Tuning a minibinder for a helix-turn-helix protein

The target is a helix-turn-helix domain-containing protein from Alphaproteobacteria, and the sequence used here may be just one domain of it.

Target sequence: MKRPKYYTANEVAEIFNRDPHTIRDWINHGCPTPHGLVKLQAAKLGKAWTIKDEWLAVFELRVRPETGRPELDLE

The starting design is a three-helix minibinder of 77 residues: SRISDEPYYMMYYIYLRFEEDEFYDESDIRDAISSLDAIDPDADEYSPSDKRELRRILRKLKRRLRRKLRELRLAAQ

The two are predicted to dock like this:
């Protein structure tokens, strides 16, 4: 099944089980983490926020509780 | 090796999509290559060992993506 290339703020809110206002706050001000605020990257298209799939994925990795750097098994 | 977290997480995400076979068409591949091209492996904040490791990872991921692109183009003929 093909992953969406773009998400709306409402769709991101559904993924995180959060209020859409929280997603807008992460975009504008950042999400608190032990290492500081981490902003969710987004582009505004007209009146709506658009979040690329990879921006969301990188954000998830940066804000989740740290368990160590994930390994890339490249050979 | 201590590569900055953001470019490492972008490379890791692209690696995961490749391992999960989540690249379905040419535009998926071109988007991934574009995201990797935005990473500057020669940026001054990186140590010499981090620059080497970043170049190694970028080279290997781009090679995998270009191989997949060729496969998708052949399948479309």
């Amino acid at each position: 099944m093909k992953r969406p290339k773009y998400y709306t703020a409402n769709e991101v809110a559904e993924i995180f089980n959060r209020d859409p206002h929280t997603i807008r706050d992460w975009i504008n001000h950042g999400c608190p983490t032990p290492h500081g605020l981490v902003k969710l990257q987004a582009a505004k298209l007209g009146k709506a926020w658009t979040i690329k799939d990879e921006w969301l994925a990188v954000f998830e990795l940066r804000v989740r509780p740290e368990t160590g750097r994930p390994e890339l098994d490249l050979e | 090796s201590r590569i900055s977290d953001e470019p490492y997480y972008m490379m890791y995400y692209i690696y995961l999509r490749f391992e999960e076979d989540e690249f379905y068409d040419e535009s998926d591949i071109r988007d991934a290559i574009s995201s990797l091209d935005a990473i500057d492996p020669d940026a001054d904040e990186y140590s010499p060992s981090d620059k080497r490791e970043l170049r190694r990872i970028l080279r290997k991921l781009k090679r995998r993506l270009r191989r997949k692109l060729r496969e998708l183009r052949l399948a479309a003929q």

The site on the target has three parts. Near the N-terminus, K2, R3 and K5 form a positively charged patch. A helix presents acidic D53 and E54, followed by nonpolar A57, V58 and L61 and basic R62. The C-terminal tail offers R69, P70, L72 and L74, along with backbone groups available for hydrogen bonding.

The structures and binding effects described here all come from computational prediction, and none has been measured. Each variant is built on the best design so far, the incumbent, and compared with it. Mutations always refer to the binder.

1. What does Y8V do in the binder's first helix? It is expected to reduce affinity sharply. Y8 lies against the target's R69, P70 and L72 and hydrogen bonds to the backbone of P70. With valine, the binder has no reliable predicted placement, probably because this short side chain lacks both the ring's reach and its hydroxyl.

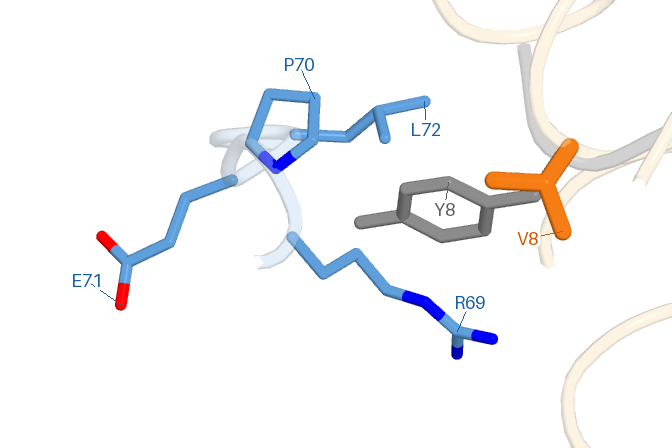
Y8V laid onto the earlier design's pose, with the old side chain in gray, the new one in orange and target residues R69, P70, E71 and L72 in blue. In every panel, a dashed line is a polar contact in that particular model; only those that persist from model to model count as bonds in the text.

2. How do Y12F in the first helix and D28L in the second fare together? The variant ranks lower. Y12 rests on the target's L61 and P70, while D28 forms salt bridges with its K2 and K5. The mutations remove a hydroxyl and a negative charge, but the resulting complex is uncertain, and either loss could be responsible.

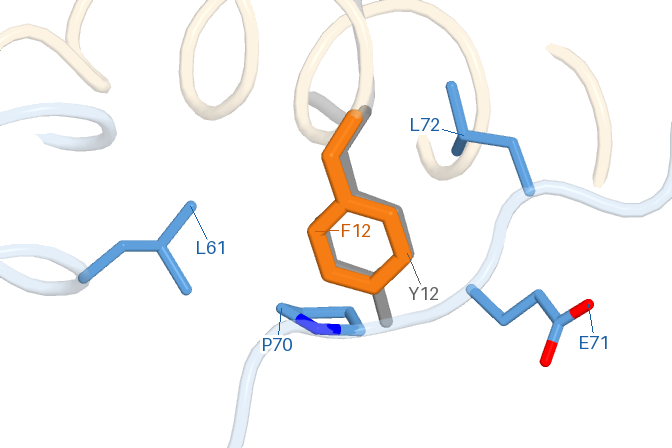
Y12F beside target residues L61, P70, E71 and L72.

3. What about D28A alone? Predicted affinity falls, and no clear binding mode emerges. Alanine cannot pair with the target's K2 and K5 as aspartate does, which suggests that the carboxylate facing these lysines is useful.

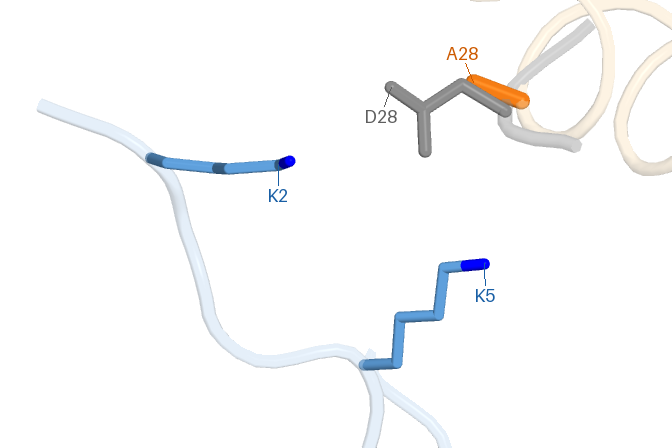
D28A with the target's K2 and K5.

4. What happens with the loop mutations S1Q and Y24V? The ranking is essentially unchanged, so the starting design stays. S1 only grazes the target's R69, whereas Q1 leans on its R62, and binder D50 gains a salt bridge to R69. Meanwhile, V24 gives up the tyrosine's packing on target M1 and K2 and its hydrogen bond to the M1 backbone. The gains and losses may cancel.

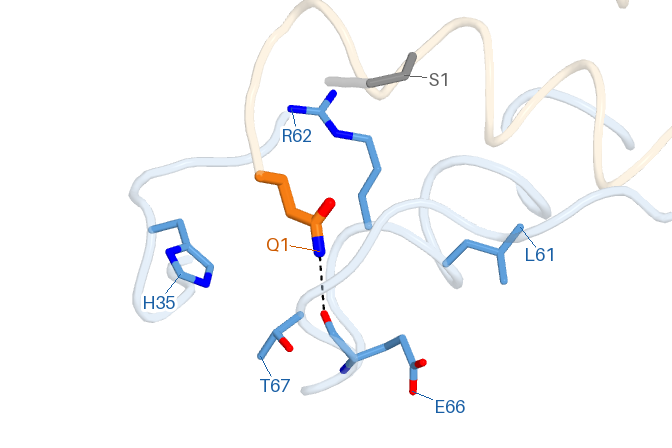
S1Q, with the old binder laid onto the new pose, near target residues H35, L61, R62, E66 and T67.

5. How does the loop after the first helix respond to E22Q and D25K? This pair is expected to reduce affinity. In the incumbent, E22 pairs with the target's R3 and D25 with its K2. The new contacts cannot be assigned reliably, but neutralizing one acid and reversing the other plausibly makes the loop a poorer match for the basic patch.

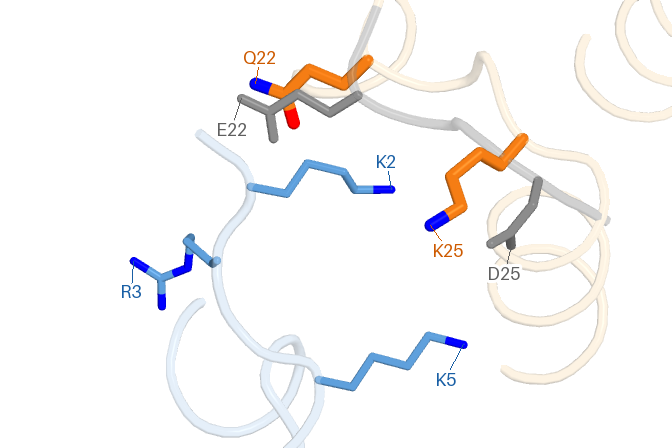
D25K and E22Q alongside target residues K2, R3 and K5.

6. What comes of Y12W together with I57Y in the third helix? The design ranks lower, and its docking is uncertain. Y12 covers the target's L61 and P70, and I57 meets its L72 and L74. Both replacements are bulkier and might crowd the tail, though their effects cannot be separated.

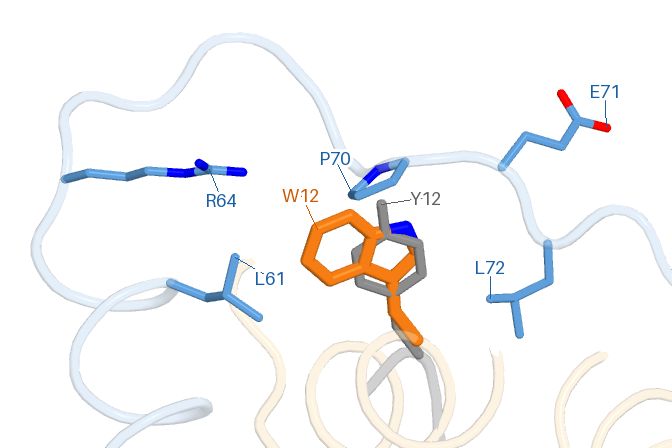
Y12W among target residues L61, R64, P70, E71 and L72.

7. What do R2Q, near the N-terminus, and Y15H, in the first helix, change? They are expected to enhance affinity greatly, and this variant becomes the incumbent. Q2 settles against the target's R69, which the arginine only brushed. H15 keeps the tyrosine's packing on target L72 and L74 and its hydrogen bond to the D73 backbone, but no longer packs against D73. Elsewhere, binder Y8 gains a hydrogen bond to the target's L72 backbone, while Y24 loses its packing on target M1 and D25 its salt bridge to K2. Less repulsion near R69 or a better seated tail could explain the gain, but neither mutation is tested alone.

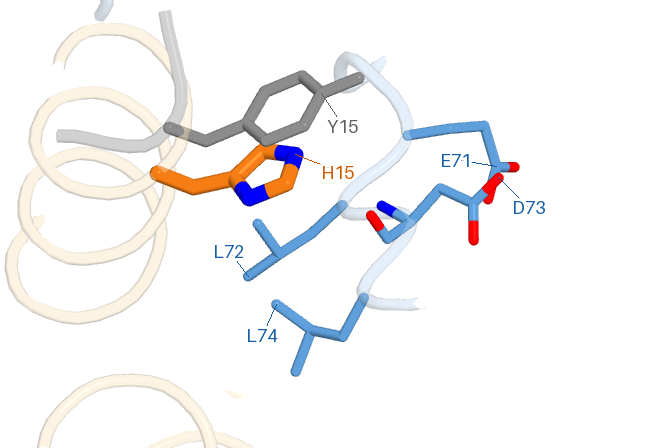
Y15H next to target residues E71, L72, D73 and L74.

8. Where do I3S and E6G leave the design? It ranks far lower, with no dependable picture of the complex. I3, in the opening loop, hydrogen bonds to the target's R69 through its backbone, and E6 now only skims target Q41, V58 and R62. Those contacts hardly explain so large a drop, although glycine may destabilize the start of the first helix.

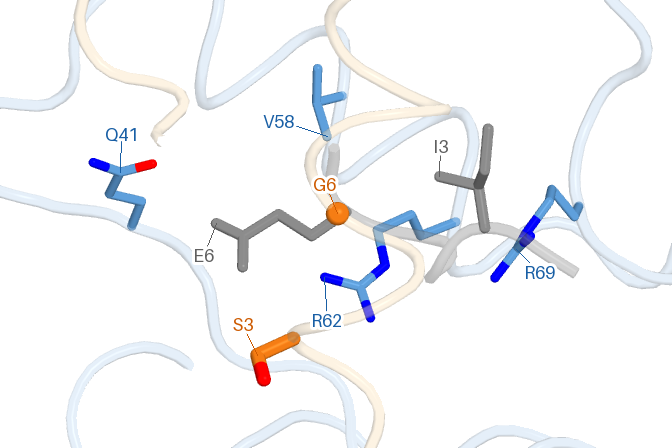
E6G and I3S with target residues Q41, V58, R62 and R69.

9. What is the effect of D31S in the second helix? It is expected to enhance affinity and is carried forward. D31 makes only glancing contact with the target's E54, another acid. S31 hydrogen bonds to both E54 and K52 of the target, and its backbone also bonds to K52. A small neutral donor appears to suit this spot better than a negative charge. Binder M11, R17 and S27 also gain contacts with target L72, D53 and K5, respectively.

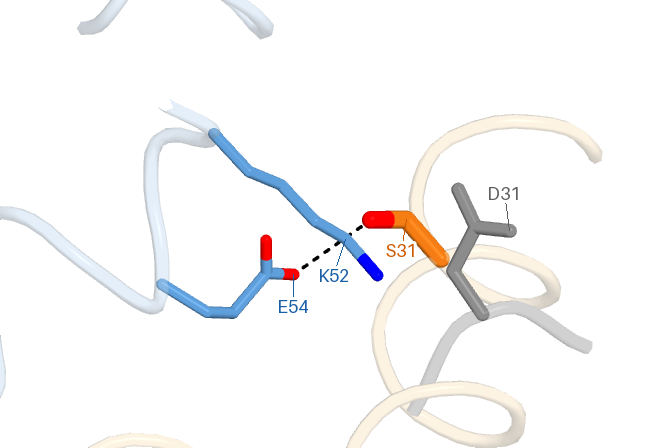
D31S beside the target's K52 and E54.

10. How does Y12L combine with D28E? The variant ranks far below the incumbent and cannot be placed with confidence. Leucine removes the aromatic ring that lies on the target's L61 and P70, while glutamate lengthens the acid paired with its K5. Since charge is preserved, shape or the lost hydroxyl may be the issue, but neither position can be singled out.

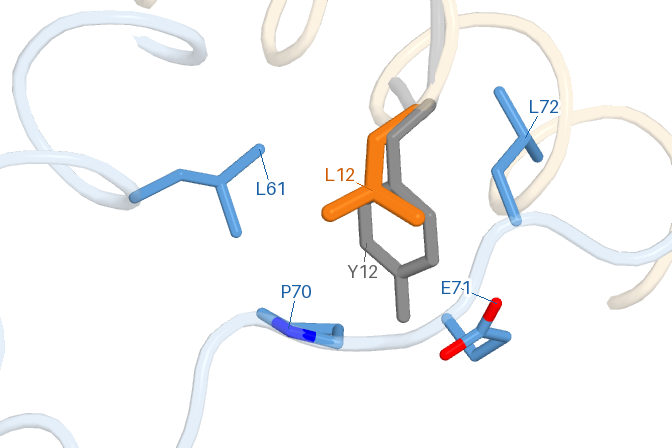
Y12L with target residues L61, P70, E71 and L72.

11. What follows from E6D and Y24F? A large reduction in affinity is predicted, and the bound arrangement is unclear. E6 sits at the fringe of the target's Q41, V58 and R62, and Y24 rests on its M1 in this incumbent. Aspartate is generally less favorable within a helix and phenylalanine lacks a hydroxyl, but the contacts give no clear explanation.

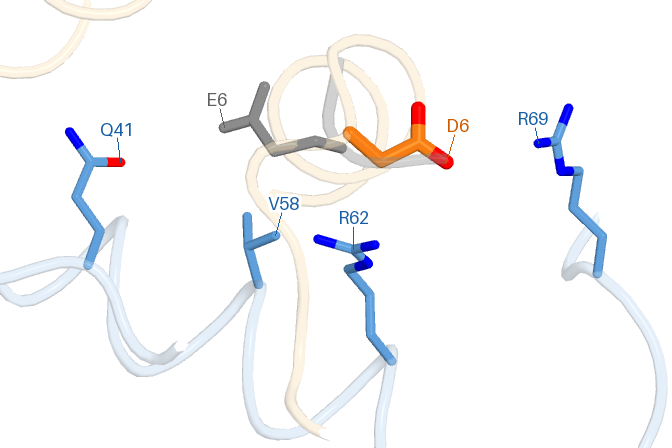
E6D laid onto the earlier design's pose, near target residues Q41, V58, R62 and R69.

12. What if the first helix carries D5K? The design ranks much lower, without a trustworthy model of the complex. D5 forms a salt bridge with the target's R69. Lysine would replace that attraction with repulsion, so a negative charge here probably helps hold the tail.

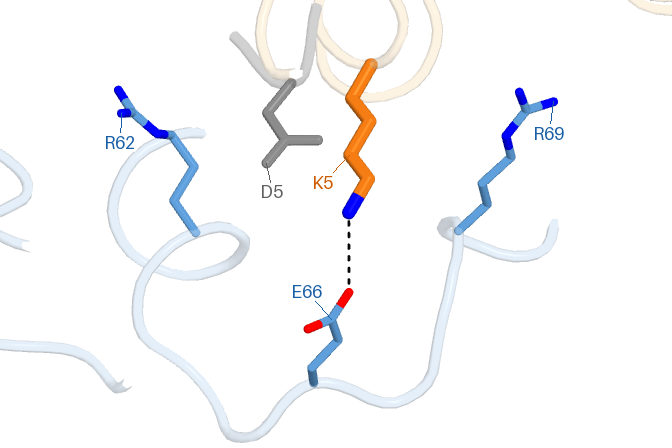
D5K with the target's R62, E66 and R69.

13. How do Y9I and S31A affect the interface? Together they are expected to reduce affinity substantially. Y9 spans the target's helix and tail, touching V58, L61, R62 and P70, while S31 hydrogen bonds to its K52 and E54. The new geometry is unresolved, and losing either the broad ring or the serine hydroxyl could account for the result.

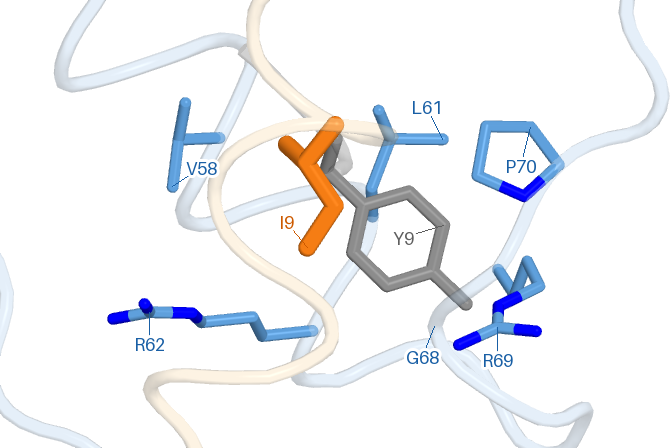
Y9I among target residues V58, L61, R62, G68, R69 and P70.

14. What about S27D in the second helix with R64F in the third? This variant ranks higher and takes over as the incumbent. D27 still lies against the target's K5, though the serine's hydrogen bond is gone, and F64 has as little contact with target L74 as the arginine had. Direct contacts do not explain the gain. One possibility is that both mutations make the binder more negative, complementing the basic patch.

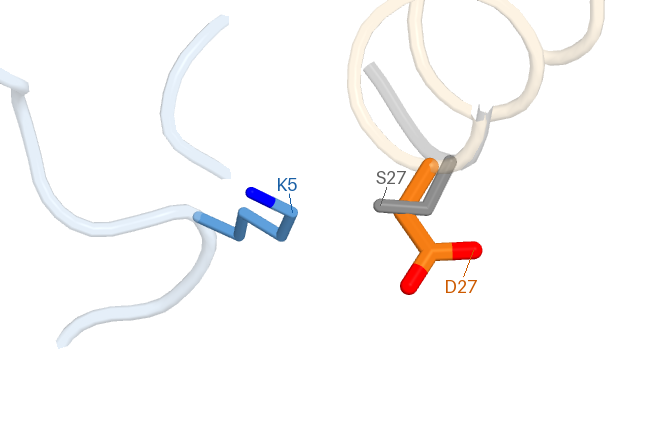
S27D next to the target's K5.

15. What does Y24L do by itself? It ranks far lower. Y24 now rests against the target's K2, whereas leucine finds no lasting contact, and binder R17 loses a salt bridge to target E54. Valine also lost contact here at no net cost, but in an earlier design and alongside S1Q, so the tyrosine's value may depend on context.

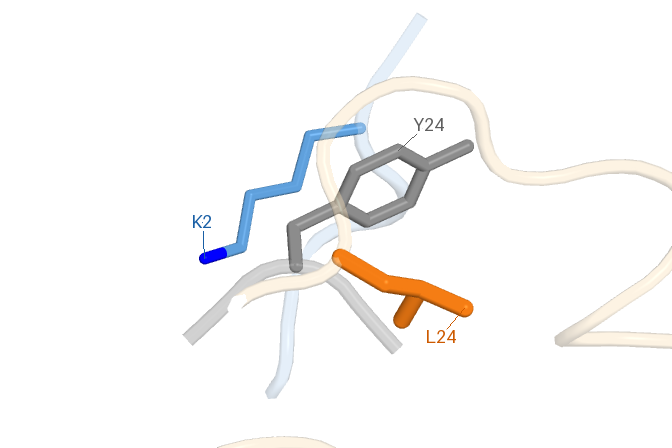
Y24L with the target's K2.

16. How does S31A fare on its own? Expected affinity drops steeply, and no convincing bound position is found. S31 hydrogen bonds to the target's E54 and, through its backbone, to K52. Alanine is similarly small but has no hydroxyl, which suggests that serine's advantage over aspartate involves hydrogen bonding as well as any relief of charge repulsion.

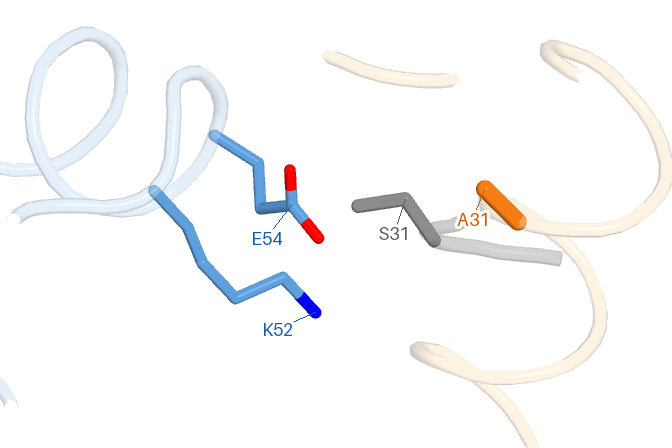
S31A alongside target residues K52 and E54.

17. What results from M10L and R17K, both in the first helix? The pair ranks much lower. L10 touches the target's E54 and V58 as methionine did, while K17 keeps the salt bridge to its D53 but loses the one to E54. Binder M11 and D27 lose their packing and S31 its backbone hydrogen bond, although Y12 and S35 gain contacts. Arginine's broad charged group may be better at spanning the neighboring acids, but M10L could also contribute.

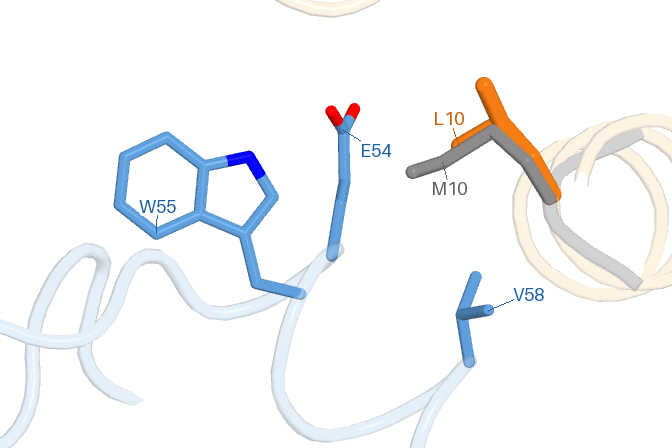
M10L beside target residues E54, W55 and V58.

18. What is the outcome of Y8E with D28Q? They are expected to reduce affinity greatly, leaving the binding mode undefined. Y8 lies along the target's R69 and L72 and hydrogen bonds to the backbone of P70 and L72, while D28 pairs with its K5. Losing the ring and the charge probably both hurt, in line with Y8V and D28A.

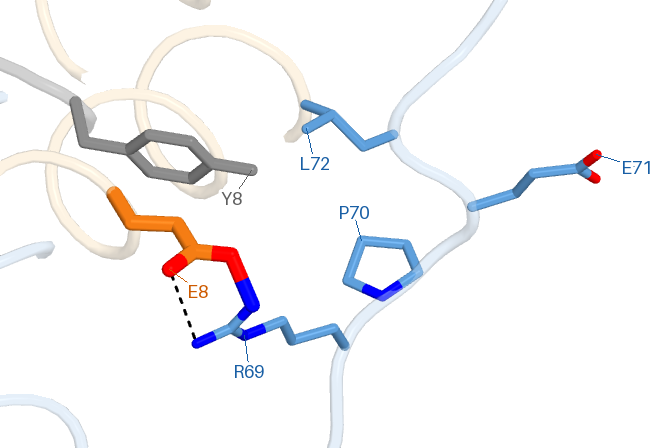
Y8E with target residues R69, P70, E71 and L72.

The best design overall is variant 14, which carries R2Q, Y15H, S27D, D31S and R64F. It ranks far higher than the start, and its interface is predicted with confidence.

Final sequence: SQISDEPYYMMYYIHLRFEEDEFYDEDDIRSAISSLDAIDPDADEYSPSDKRELRRILRKLKRFLRRKLRELRLAAQ

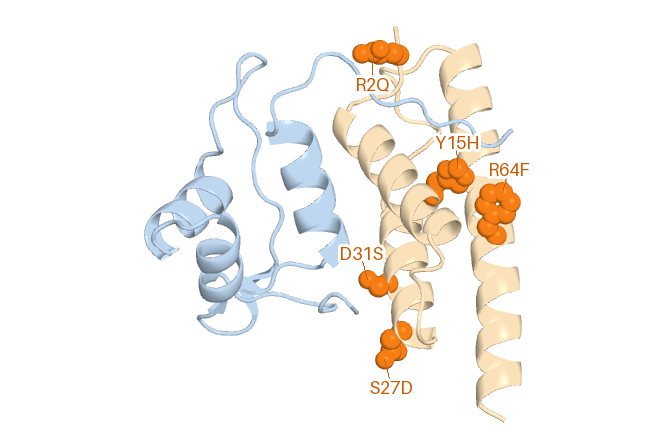
The final complex, with the target in pale blue, the binder in pale orange and the side chains that differ from the start as orange spheres.

Against this target, the predictions favor an aromatic face on the binder's first helix. Y8 packs against the tail and bonds to its backbone, Y9 and Y12 bridge the target's helix and tail, and Y13, never varied, hydrogen bonds to target R3 and D53. Histidine at 15 is favored in combination with glutamine at 2, and it shares the tail's leucines with binder M11, I57, K60 and L61.

Around that core, the predictions favor matched polar groups: aspartate at 5 for the target's R69, aspartates at 25 and 28 for its N-terminal lysines, and serine at 31 for its K52 and E54. Tyrosine at 24 matters in the final design, while the support for binder D25, R17, D27 and F64 comes only from paired mutations. The changes to avoid are those that strip the ring from position 8, remove the hydroxyl at 31, or neutralize or reverse the acids facing basic target residues. With less certainty, the predictions also argue for keeping E6 and the tyrosines at 9 and 12.